# Mutating a nanobody against an Arenimonas SleB domain protein

The starting design was a nanobody (VHH) modelled against the cell wall hydrolase SleB domain-containing protein from Arenimonas. Its CDR3 lay against a largely aromatic patch, while acidic residues elsewhere met basic side chains on the target's loops. All structures and outcomes described here were computed rather than measured.

Target sequence: MIDLPPAEVRCLEAAIHHEAKGESLAGKLMVGNVVLNRAAAPQYPKSVCAVVKQRKQFSWYKGNDAVLDAPVSRETKVAARKAMAAKRDNVLFFHATYVAPKWSQRLKPRFTIGNHIFYALNH

Starting nanobody: QVQLQESGGGLVQAGGSLRLSCAASGRTFSIDEMGWFRQAPGTEREFVAAIDWSDGSTYYADSVKGRFTISIDKAKNTVYLQMNSLKPEDTAVYYCAAIDEDSPPGFYGYWGQGTQVTVSS

Co-folded model of the target and the binder:
Amino acid sequence: MIDLPPAEVRCLEAAIHHEAKGESLAGKLMVGNVVLNRAAAPQYPKSVCAVVKQRKQFSWYKGNDAVLDAPVSRETKVAARKAMAAKRDNVLFFHATYVAPKWSQRLKPRFTIGNHIFYALNH
Amino acid sequence: QVQLQESGGGLVQAGGSLRLSCAASGRTFSIDEMGWFRQAPGTEREFVAAIDWSDGSTYYADSVKGRFTISIDKAKNTVYLQMNSLKPEDTAVYYCAAIDEDSPPGFYGYWGQGTQVTVSS
Repeated sequence: MIDLPPAEVRCLEAAIHHEAKGESLAGKLMVGNVVLNRAAAPQYPKSVCAVVKQRKQFSWYKGNDAVLDAPVSRETKVAARKAMAAKRDNVLFFHATYVAPKWSQRLKPRFTIGNHIFYALNH
Repeated sequence: QVQLQESGGGLVQAGGSLRLSCAASGRTFSIDEMGWFRQAPGTEREFVAAIDWSDGSTYYADSVKGRFTISIDKAKNTVYLQMNSLKPEDTAVYYCAAIDEDSPPGFYGYWGQGTQVTVSS
């Protein structure tokens, strides 16, 4: 269970909204897990907002913070709360099912949910 | 494989300046991005600044924006952090870190051993 400042919650919601709009609750939850897990991992910036603003990570974020405060759907807010409240899977990366990034070829897929394939670090 | 070595830490009075250096060696042609993180005692490590190795684009944590400047010298495979207007809360061990071209998205996989910066009041 994670207790985040309101600004950090808005960054989490924005990430779920833009990456998983149209995905099921499970798909939205798993995107939320990736963002929260990155913020907790030593290899990433320490905050949710810093992870969301990380260069080259999220194409919809272009350096203008107004997009992070825009309204999001009720389903997105529910998914963010569930991601903060629930015990999380250890996923750190994802990509759309219709692309094949080079980095993913060295990792074993952990889940496919809707249009996303999710990955953790290899053991 | 990339090896990173920081230098330039030390003791400085509040309001002062310090320049950190991080020399990269090994497979330096594979570096995509370099950055600085810091960790004060009893806290978690936090992001400070990053620079794209190819185009020089920079990014800063809000807490240091306007006071710190990251830059590179590609000929020396070195990244710098110029720290101005230093405050006691900037006291930490500063770590250089790198993302190479084969890393998963945003994943800093290479780290130096750190250099201590102490800002006295």

Numbering is sequential along each chain, not by an antibody scheme, and residues are the binder's unless assigned to the target. In CDR3, Pro104 through Tyr108 contacted target Gln43, Tyr44, Gln54, Phe93, Trp103 and Leu121. Asp32 in CDR1 formed a salt bridge with target Lys56, and Asp52 in CDR2 paired with target Arg55 and Lys56. From the framework, Glu44 paired with target Lys46 and Phe47 rested on target Pro45. Each candidate was made from, and compared with, the best design so far, called the parent.

## 1. p.Ser57Glu and p.Pro105Trp

Ser57 lay against target Arg55, while Pro105 contacted target Phe93 and Trp103 and hydrogen-bonded through its backbone to target Tyr44. The mutations were predicted to destabilize the complex greatly. No reliable binding pose emerged. Tryptophan may have been too bulky for the proline's site, although its effect was not isolated.

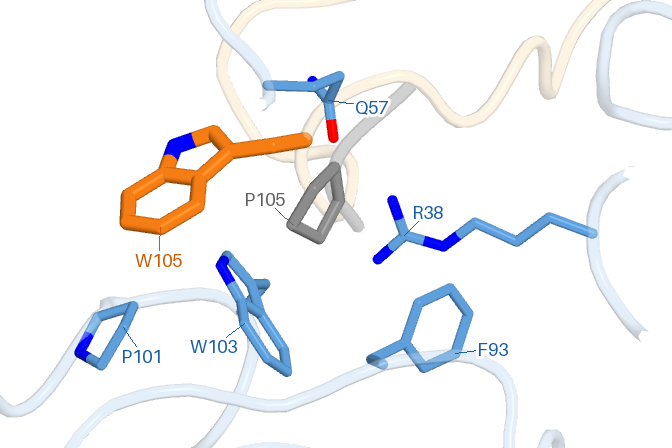
Close-up of p.Pro105Trp, with the old side chain gray, the new one orange and target residues, including Phe93 and Trp103, blue. Each close-up shows one of several predicted models, with close polar atoms joined by dashes; the discussion ignores those that don't recur across predictions.

## 2. p.Phe107Gln and p.Tyr108Ser

Phe107 sat among target Gln43, Tyr44, Phe93 and Leu121. Tyr108 leaned on target Gln43, and their backbones shared a hydrogen bond. Strong destabilization was predicted, and the nanobody could not be placed with confidence. Exchanging both rings for smaller polar groups probably removed important packing.

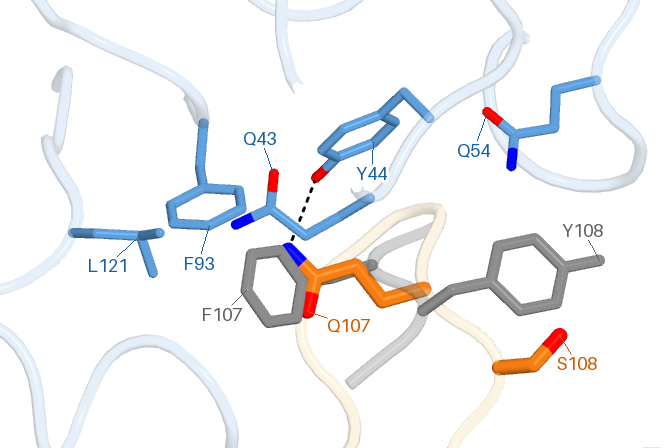
p.Phe107Gln and p.Tyr108Ser with target Gln43, Tyr44, Phe93 and Leu121.

## 3. p.Pro104Gly

Pro104 rested against target Phe93. Glycine here was predicted to stabilize the complex, and the candidate became the parent. Gly104 only grazed target Phe93 and Trp103, and Asp32 lost its salt bridge to target Lys56. These contacts did not explain the gain; a freer backbone may have let neighbouring residues settle better.

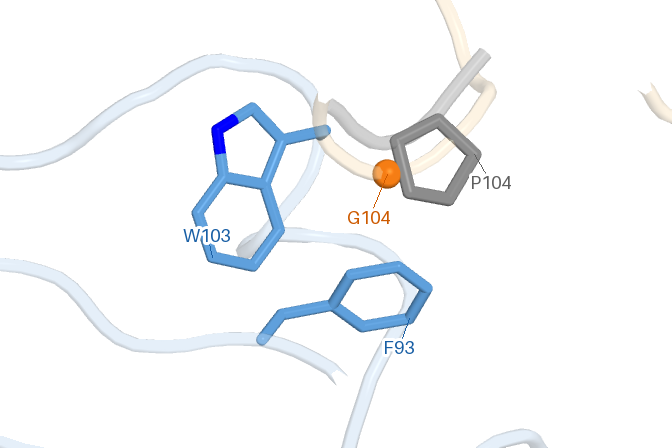
p.Pro104Gly beside target Phe93 and Trp103.

## 4. p.Gly106Leu and p.Tyr108Asp

The Gly106 backbone hydrogen-bonded to target Gln54, and Tyr108 held target Gln43. The complex was predicted to be far less stable, with no dependable pose. Leucine may have crowded the loop, or aspartate may have been a poor substitute for the tyrosine ring.

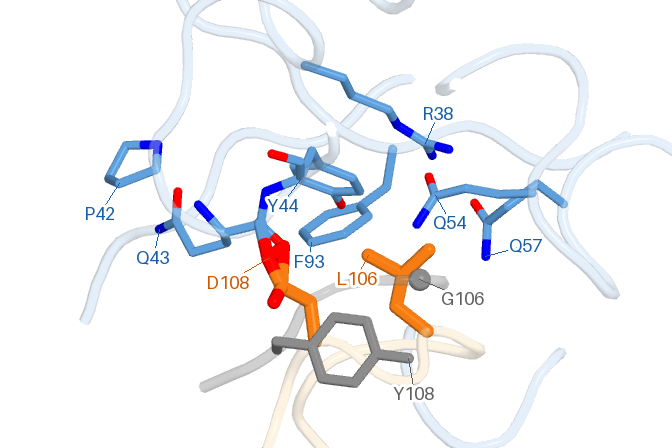
p.Gly106Leu and p.Tyr108Asp near target Gln43, Tyr44 and Gln54.

## 5. p.Ser103Thr and p.Pro105Asn

Ser103 brushed target Trp103, while Pro105 engaged target Tyr44, Phe93 and Trp103. This pair was predicted to destabilize the complex. Both new residues kept the old contacts, and Asp32 regained its bridge to target Lys56. Polar asparagine perhaps suited the aromatic surface less well than proline's rigid, nonpolar ring.

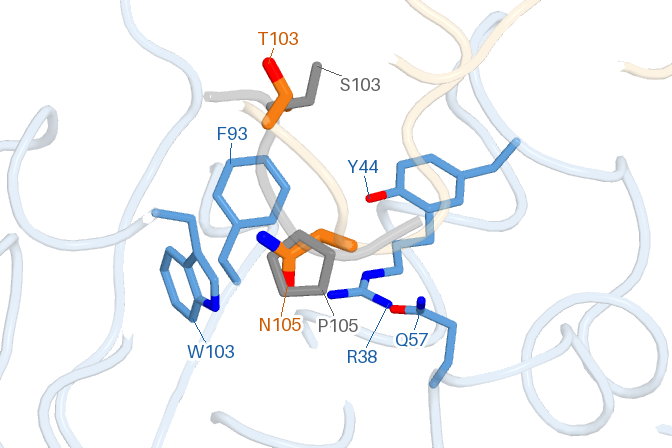
p.Ser103Thr and p.Pro105Asn with target Tyr44, Phe93 and Trp103.

## 6. p.Ser54Arg and p.Tyr59Asp

In CDR2, Ser54 had no persistent target contact, and Tyr59 lay against target Arg55. The mutations were predicted to stabilize the complex, and both were carried forward. Arg54 made no lasting contact, Asp59 stayed against target Arg55, and Glu33 now packed there too. Added negative charge beside that arginine plausibly helped, but neither mutation was tested alone.

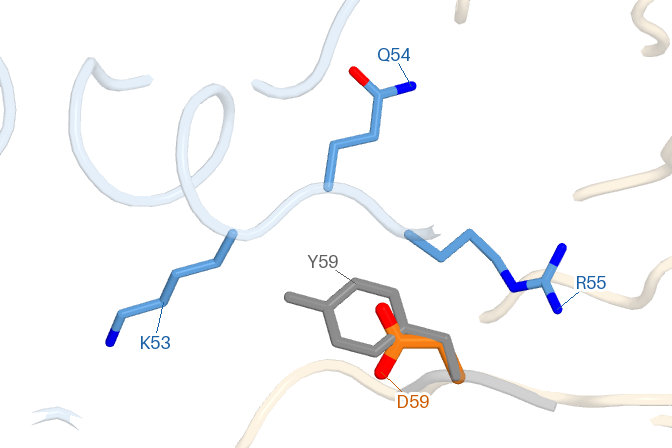
p.Tyr59Asp beside target Lys53, Gln54 and Arg55.

## 7. p.Thr58Gln and p.Phe107Asn

Thr58 in CDR2 scarcely reached target Arg55, whereas Phe107 nestled among target Gln43, Tyr44, Leu92, Phe93 and Leu121. A large loss of stability was predicted, and no convincing pose remained. Removal of the phenyl ring was the likelier cause, given its extensive packing.

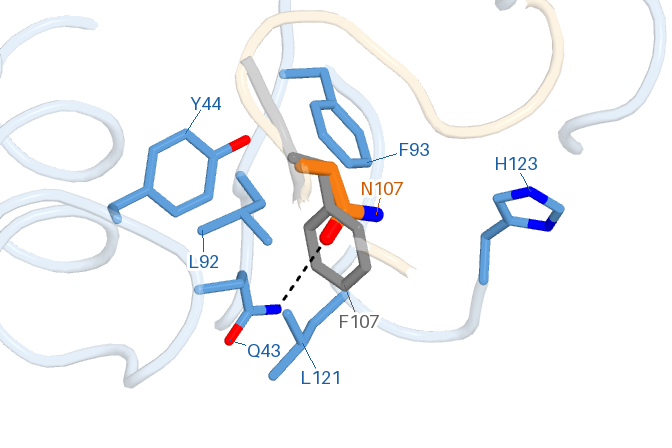
p.Phe107Asn among target Tyr44, Leu92, Phe93 and Leu121.

## 8. p.Ser103Leu and p.Gly104Pro

Ser103 and Gly104 lightly touched target Trp103, and Gly104 also grazed target Phe93. Together the mutations were predicted to destabilize the complex severely. Leu103 remained peripheral, while Pro104 packed against both target rings. Asp102 gained a salt bridge to target Lys102 but lost its packing against target Arg106, and Pro105 came away from target Phe93. Restoring proline may have shifted the loop, consistent with candidate 3, though leucine could have contributed.

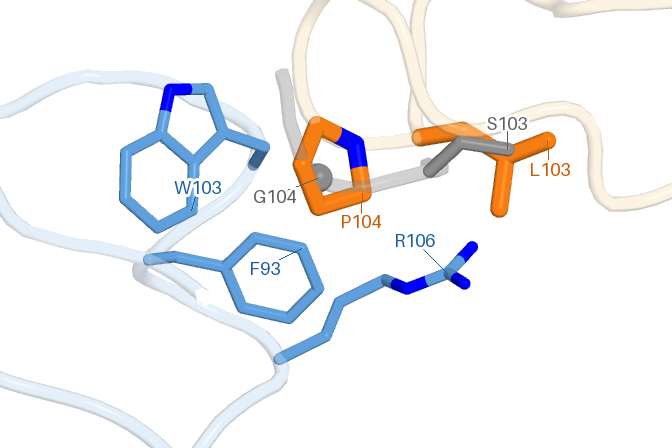
p.Ser103Leu and p.Gly104Pro with target Phe93, Trp103 and Arg106.

## 9. p.Phe107His

Phe107 occupied the site lined by target Gln43, Tyr44, Leu92, Phe93 and Leu121. Histidine was predicted to destabilize the complex. It kept these contacts except target Leu92, and Phe47 lost its contact with target Pro45. The site appeared to prefer the larger, more hydrophobic ring.

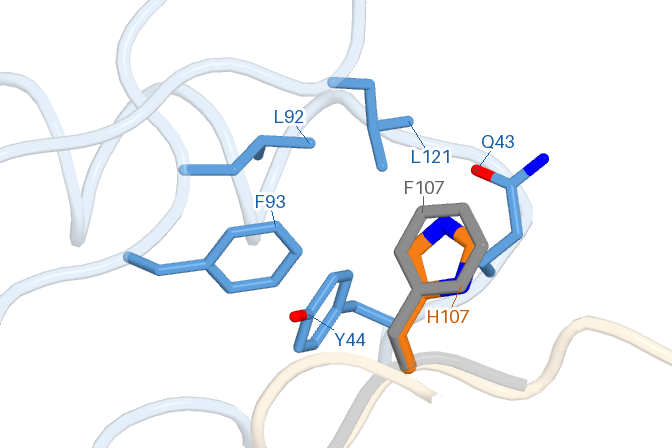
p.Phe107His among target Tyr44, Leu92, Phe93 and Leu121.

## 10. p.Asp52Val

Asp52 formed a salt bridge with target Lys56. With valine, the predicted complex was less stable. Val52 packed against target Arg55 and Lys56, but Glu33 lost both its packing and its salt bridge with target Arg55. In this parent, nonpolar contact apparently did not repay the lost charge pairing.

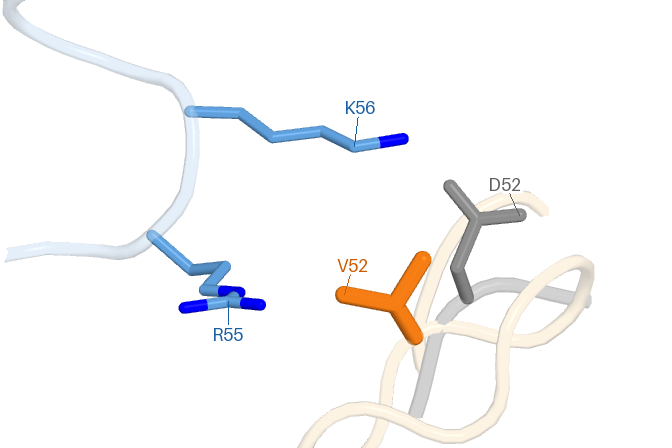
p.Asp52Val beside target Arg55 and Lys56.

## 11. p.Tyr108Val

Tyr108 met target Gln43 through packing and a backbone hydrogen bond. This mutation alone was predicted to destabilize the complex greatly, leaving the pose uncertain. Valine has the same backbone bonding groups, so the tyrosine side chain probably supplied needed packing or helped position the loop.

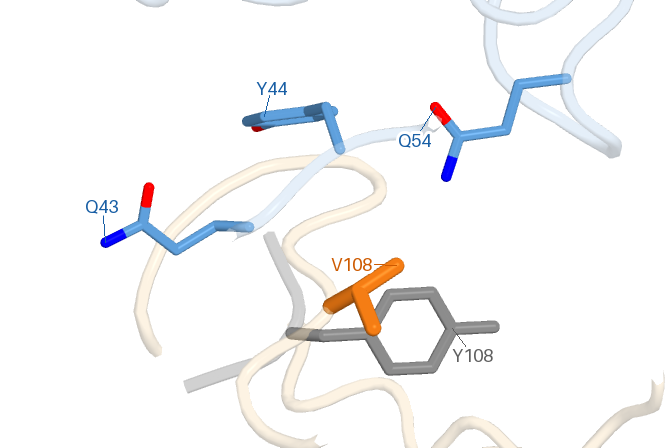
p.Tyr108Val near target Gln43, Tyr44 and Gln54.

## 12. p.Asp32Gln and p.Glu33Gln

In this parent, Asp32 had no sustained target contact, while Glu33 lay against target Arg55 in a salt bridge. The prediction was a stabilized complex, and both CDR1 glutamines were kept. Gln32 remained unengaged, and Gln33 hydrogen-bonded to the backbone of target Arg55. An amide can donate a hydrogen bond where a carboxylate cannot, which may have helped, although either mutation could have been responsible.

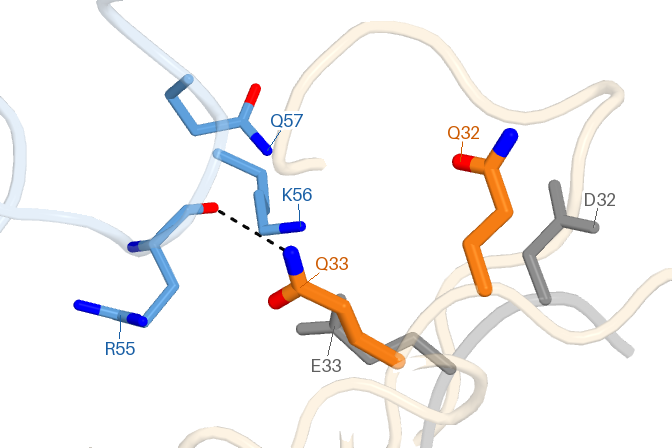
p.Asp32Gln and p.Glu33Gln with target Arg55, Lys56 and Gln57.

## 13. p.Gly106Thr and p.Phe107His

The Gly106 backbone bonded to target Gln54 and Gln57, and Phe107 filled its site beside target Tyr44 and Phe93. The pair was predicted to be strongly destabilizing, and no trustworthy pose was found. Histidine alone had cost less in an earlier parent, suggesting that branched threonine added strain.

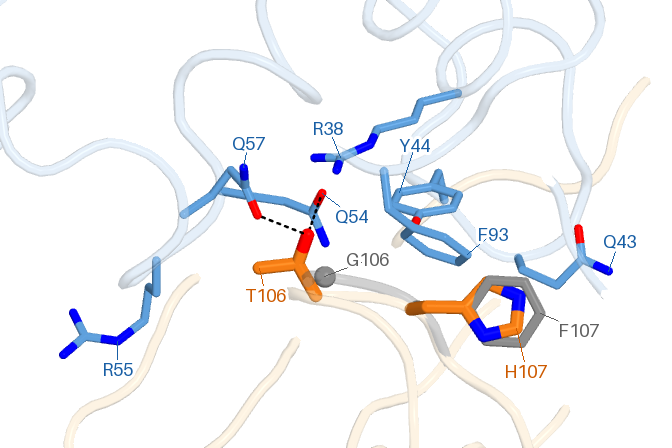
p.Gly106Thr and p.Phe107His with target Tyr44, Gln54, Gln57 and Phe93.

## 14. p.Ser57Gln and p.Gly106Leu

Ser57 hydrogen-bonded to target Arg55, and Gly106 to target Gln54 and Gln57. Predicted stability fell sharply. The binder's new Gln57 kept the bond to target Arg55 and added packing. Leu106 touched both target glutamines without the backbone hydrogen bonds, and Gln33 lost its bond to target Arg55. A side chain at position 106 probably prevented the backbone's close approach.

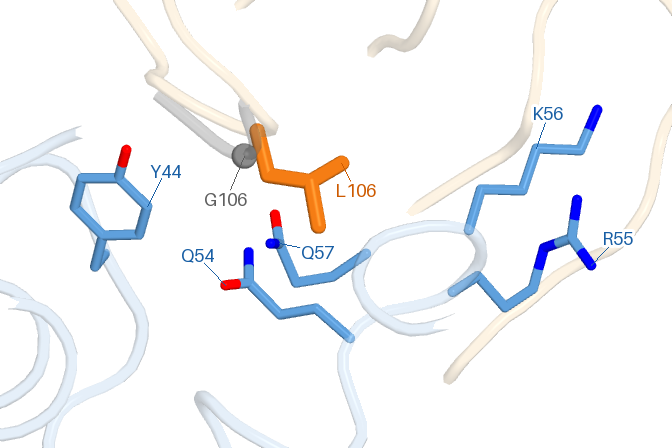
p.Gly106Leu near target Gln54, Arg55 and Gln57.

## 15. p.Met34Val and p.Asp52Val

Met34 in CDR1 made no regular target contact, and Asp52 paired with target Lys56. The mutations were predicted to stabilize the complex, making this candidate the parent. Val34 stayed off the interface, Val52 packed against target Arg55 and Lys56, and Glu44 lost its packing against target Lys46. The contrast with candidate 10 may reflect an indirect effect of Val34, or the fact that position 33 no longer had a salt bridge to lose.

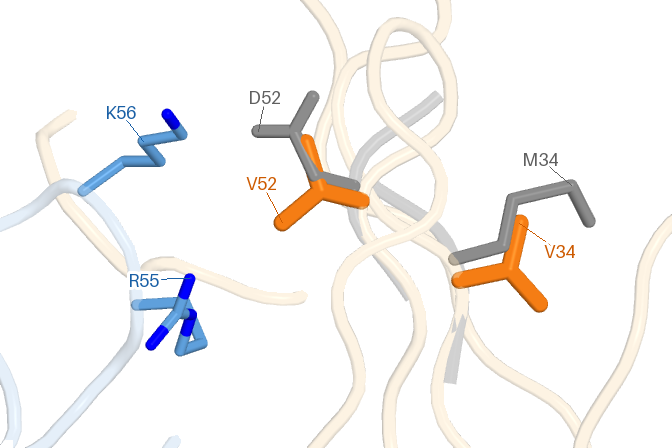
p.Met34Val and p.Asp52Val with target Arg55 and Lys56.

## 16. p.Asp55Thr and p.Asp102Pro

Asp55 in CDR2 formed a salt bridge with target Lys56, as did Asp102 in CDR3 with target Arg106. Replacing both was predicted to destabilize the complex heavily. Thr55 had no lasting contact, while Pro102 made a backbone hydrogen bond to target Arg106. The lost charge pairs were a likely cause, though their separate shares were unknown.

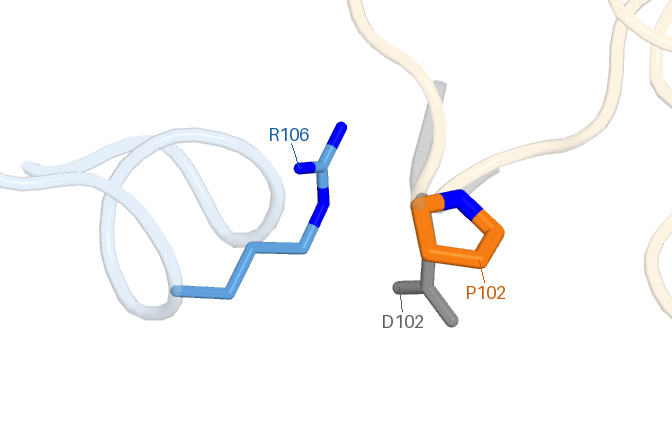
p.Asp102Pro beside target Arg106.

## 17. p.Ser57Tyr and p.Pro105Leu

Ser57 now only skimmed target Arg55, while Pro105 still engaged target Tyr44, Phe93 and Trp103. The candidate was predicted to form a much less stable complex and had no well-defined pose. Hydrophobicity may not have substituted for proline's shape, although the bulky tyrosine could also have interfered.

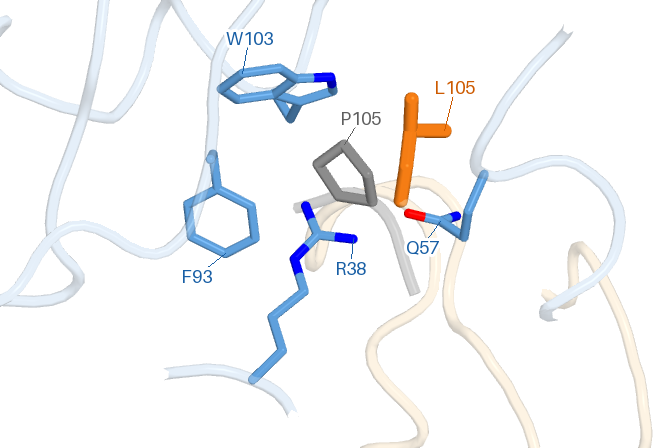
p.Pro105Leu near target Phe93 and Trp103.

## The final design and the target's preferences

Candidate 15 was the best design, with a confidently modelled interface and a complex predicted to be far more stable than the starting one. It carried p.Asp32Gln, p.Glu33Gln, p.Met34Val, p.Asp52Val, p.Ser54Arg, p.Tyr59Asp and p.Pro104Gly.

Final nanobody: QVQLQESGGGLVQAGGSLRLSCAASGRTFSIQQVGWFRQAPGTEREFVAAIVWRDGSTDYADSVKGRFTISIDKAKNTVYLQMNSLKPEDTAVYYCAAIDEDSGPGFYGYWGQGTQVTVSS

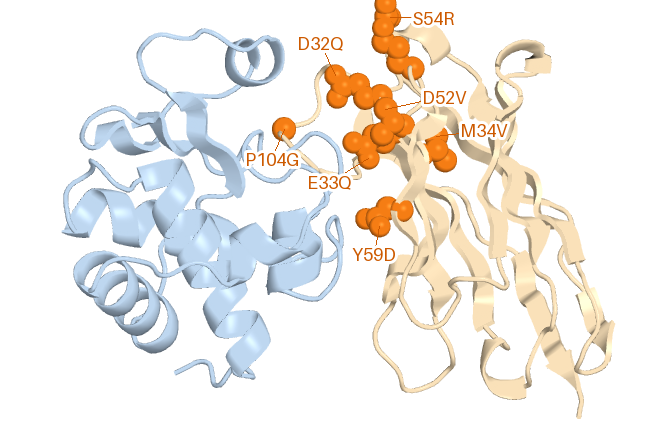
The final complex, with the target pale blue, the binder pale orange and side chains that differ from the start as orange spheres.

The predictions favored an interface carried by CDR3: compact Pro105 against target Phe93 and Trp103, Gly106 with its backbone close to target Gln54 and Gln57, hydrophobic Phe107 among target Tyr44, Phe93 and Leu121, and aromatic Tyr108 on target Gln43. Just before this segment, glycine was preferred to proline at 104.

Around that core, the favored design placed Asp55, Asp59 and Asp102 beside target Lys56, Arg55 and Arg106, respectively. Not every nearby position needed an acid: neutral Gln33 bonded to the target backbone, and Val52 was favored alongside Gln32, Gln33 and Val34, though not without them. The predictions argued against smaller or more polar residues at 107 and nonaromatic ones at 108. On the weaker evidence of paired mutations, they also disfavored replacing Pro105, adding a side chain at 106, and removing the acids at 55 and 102 together.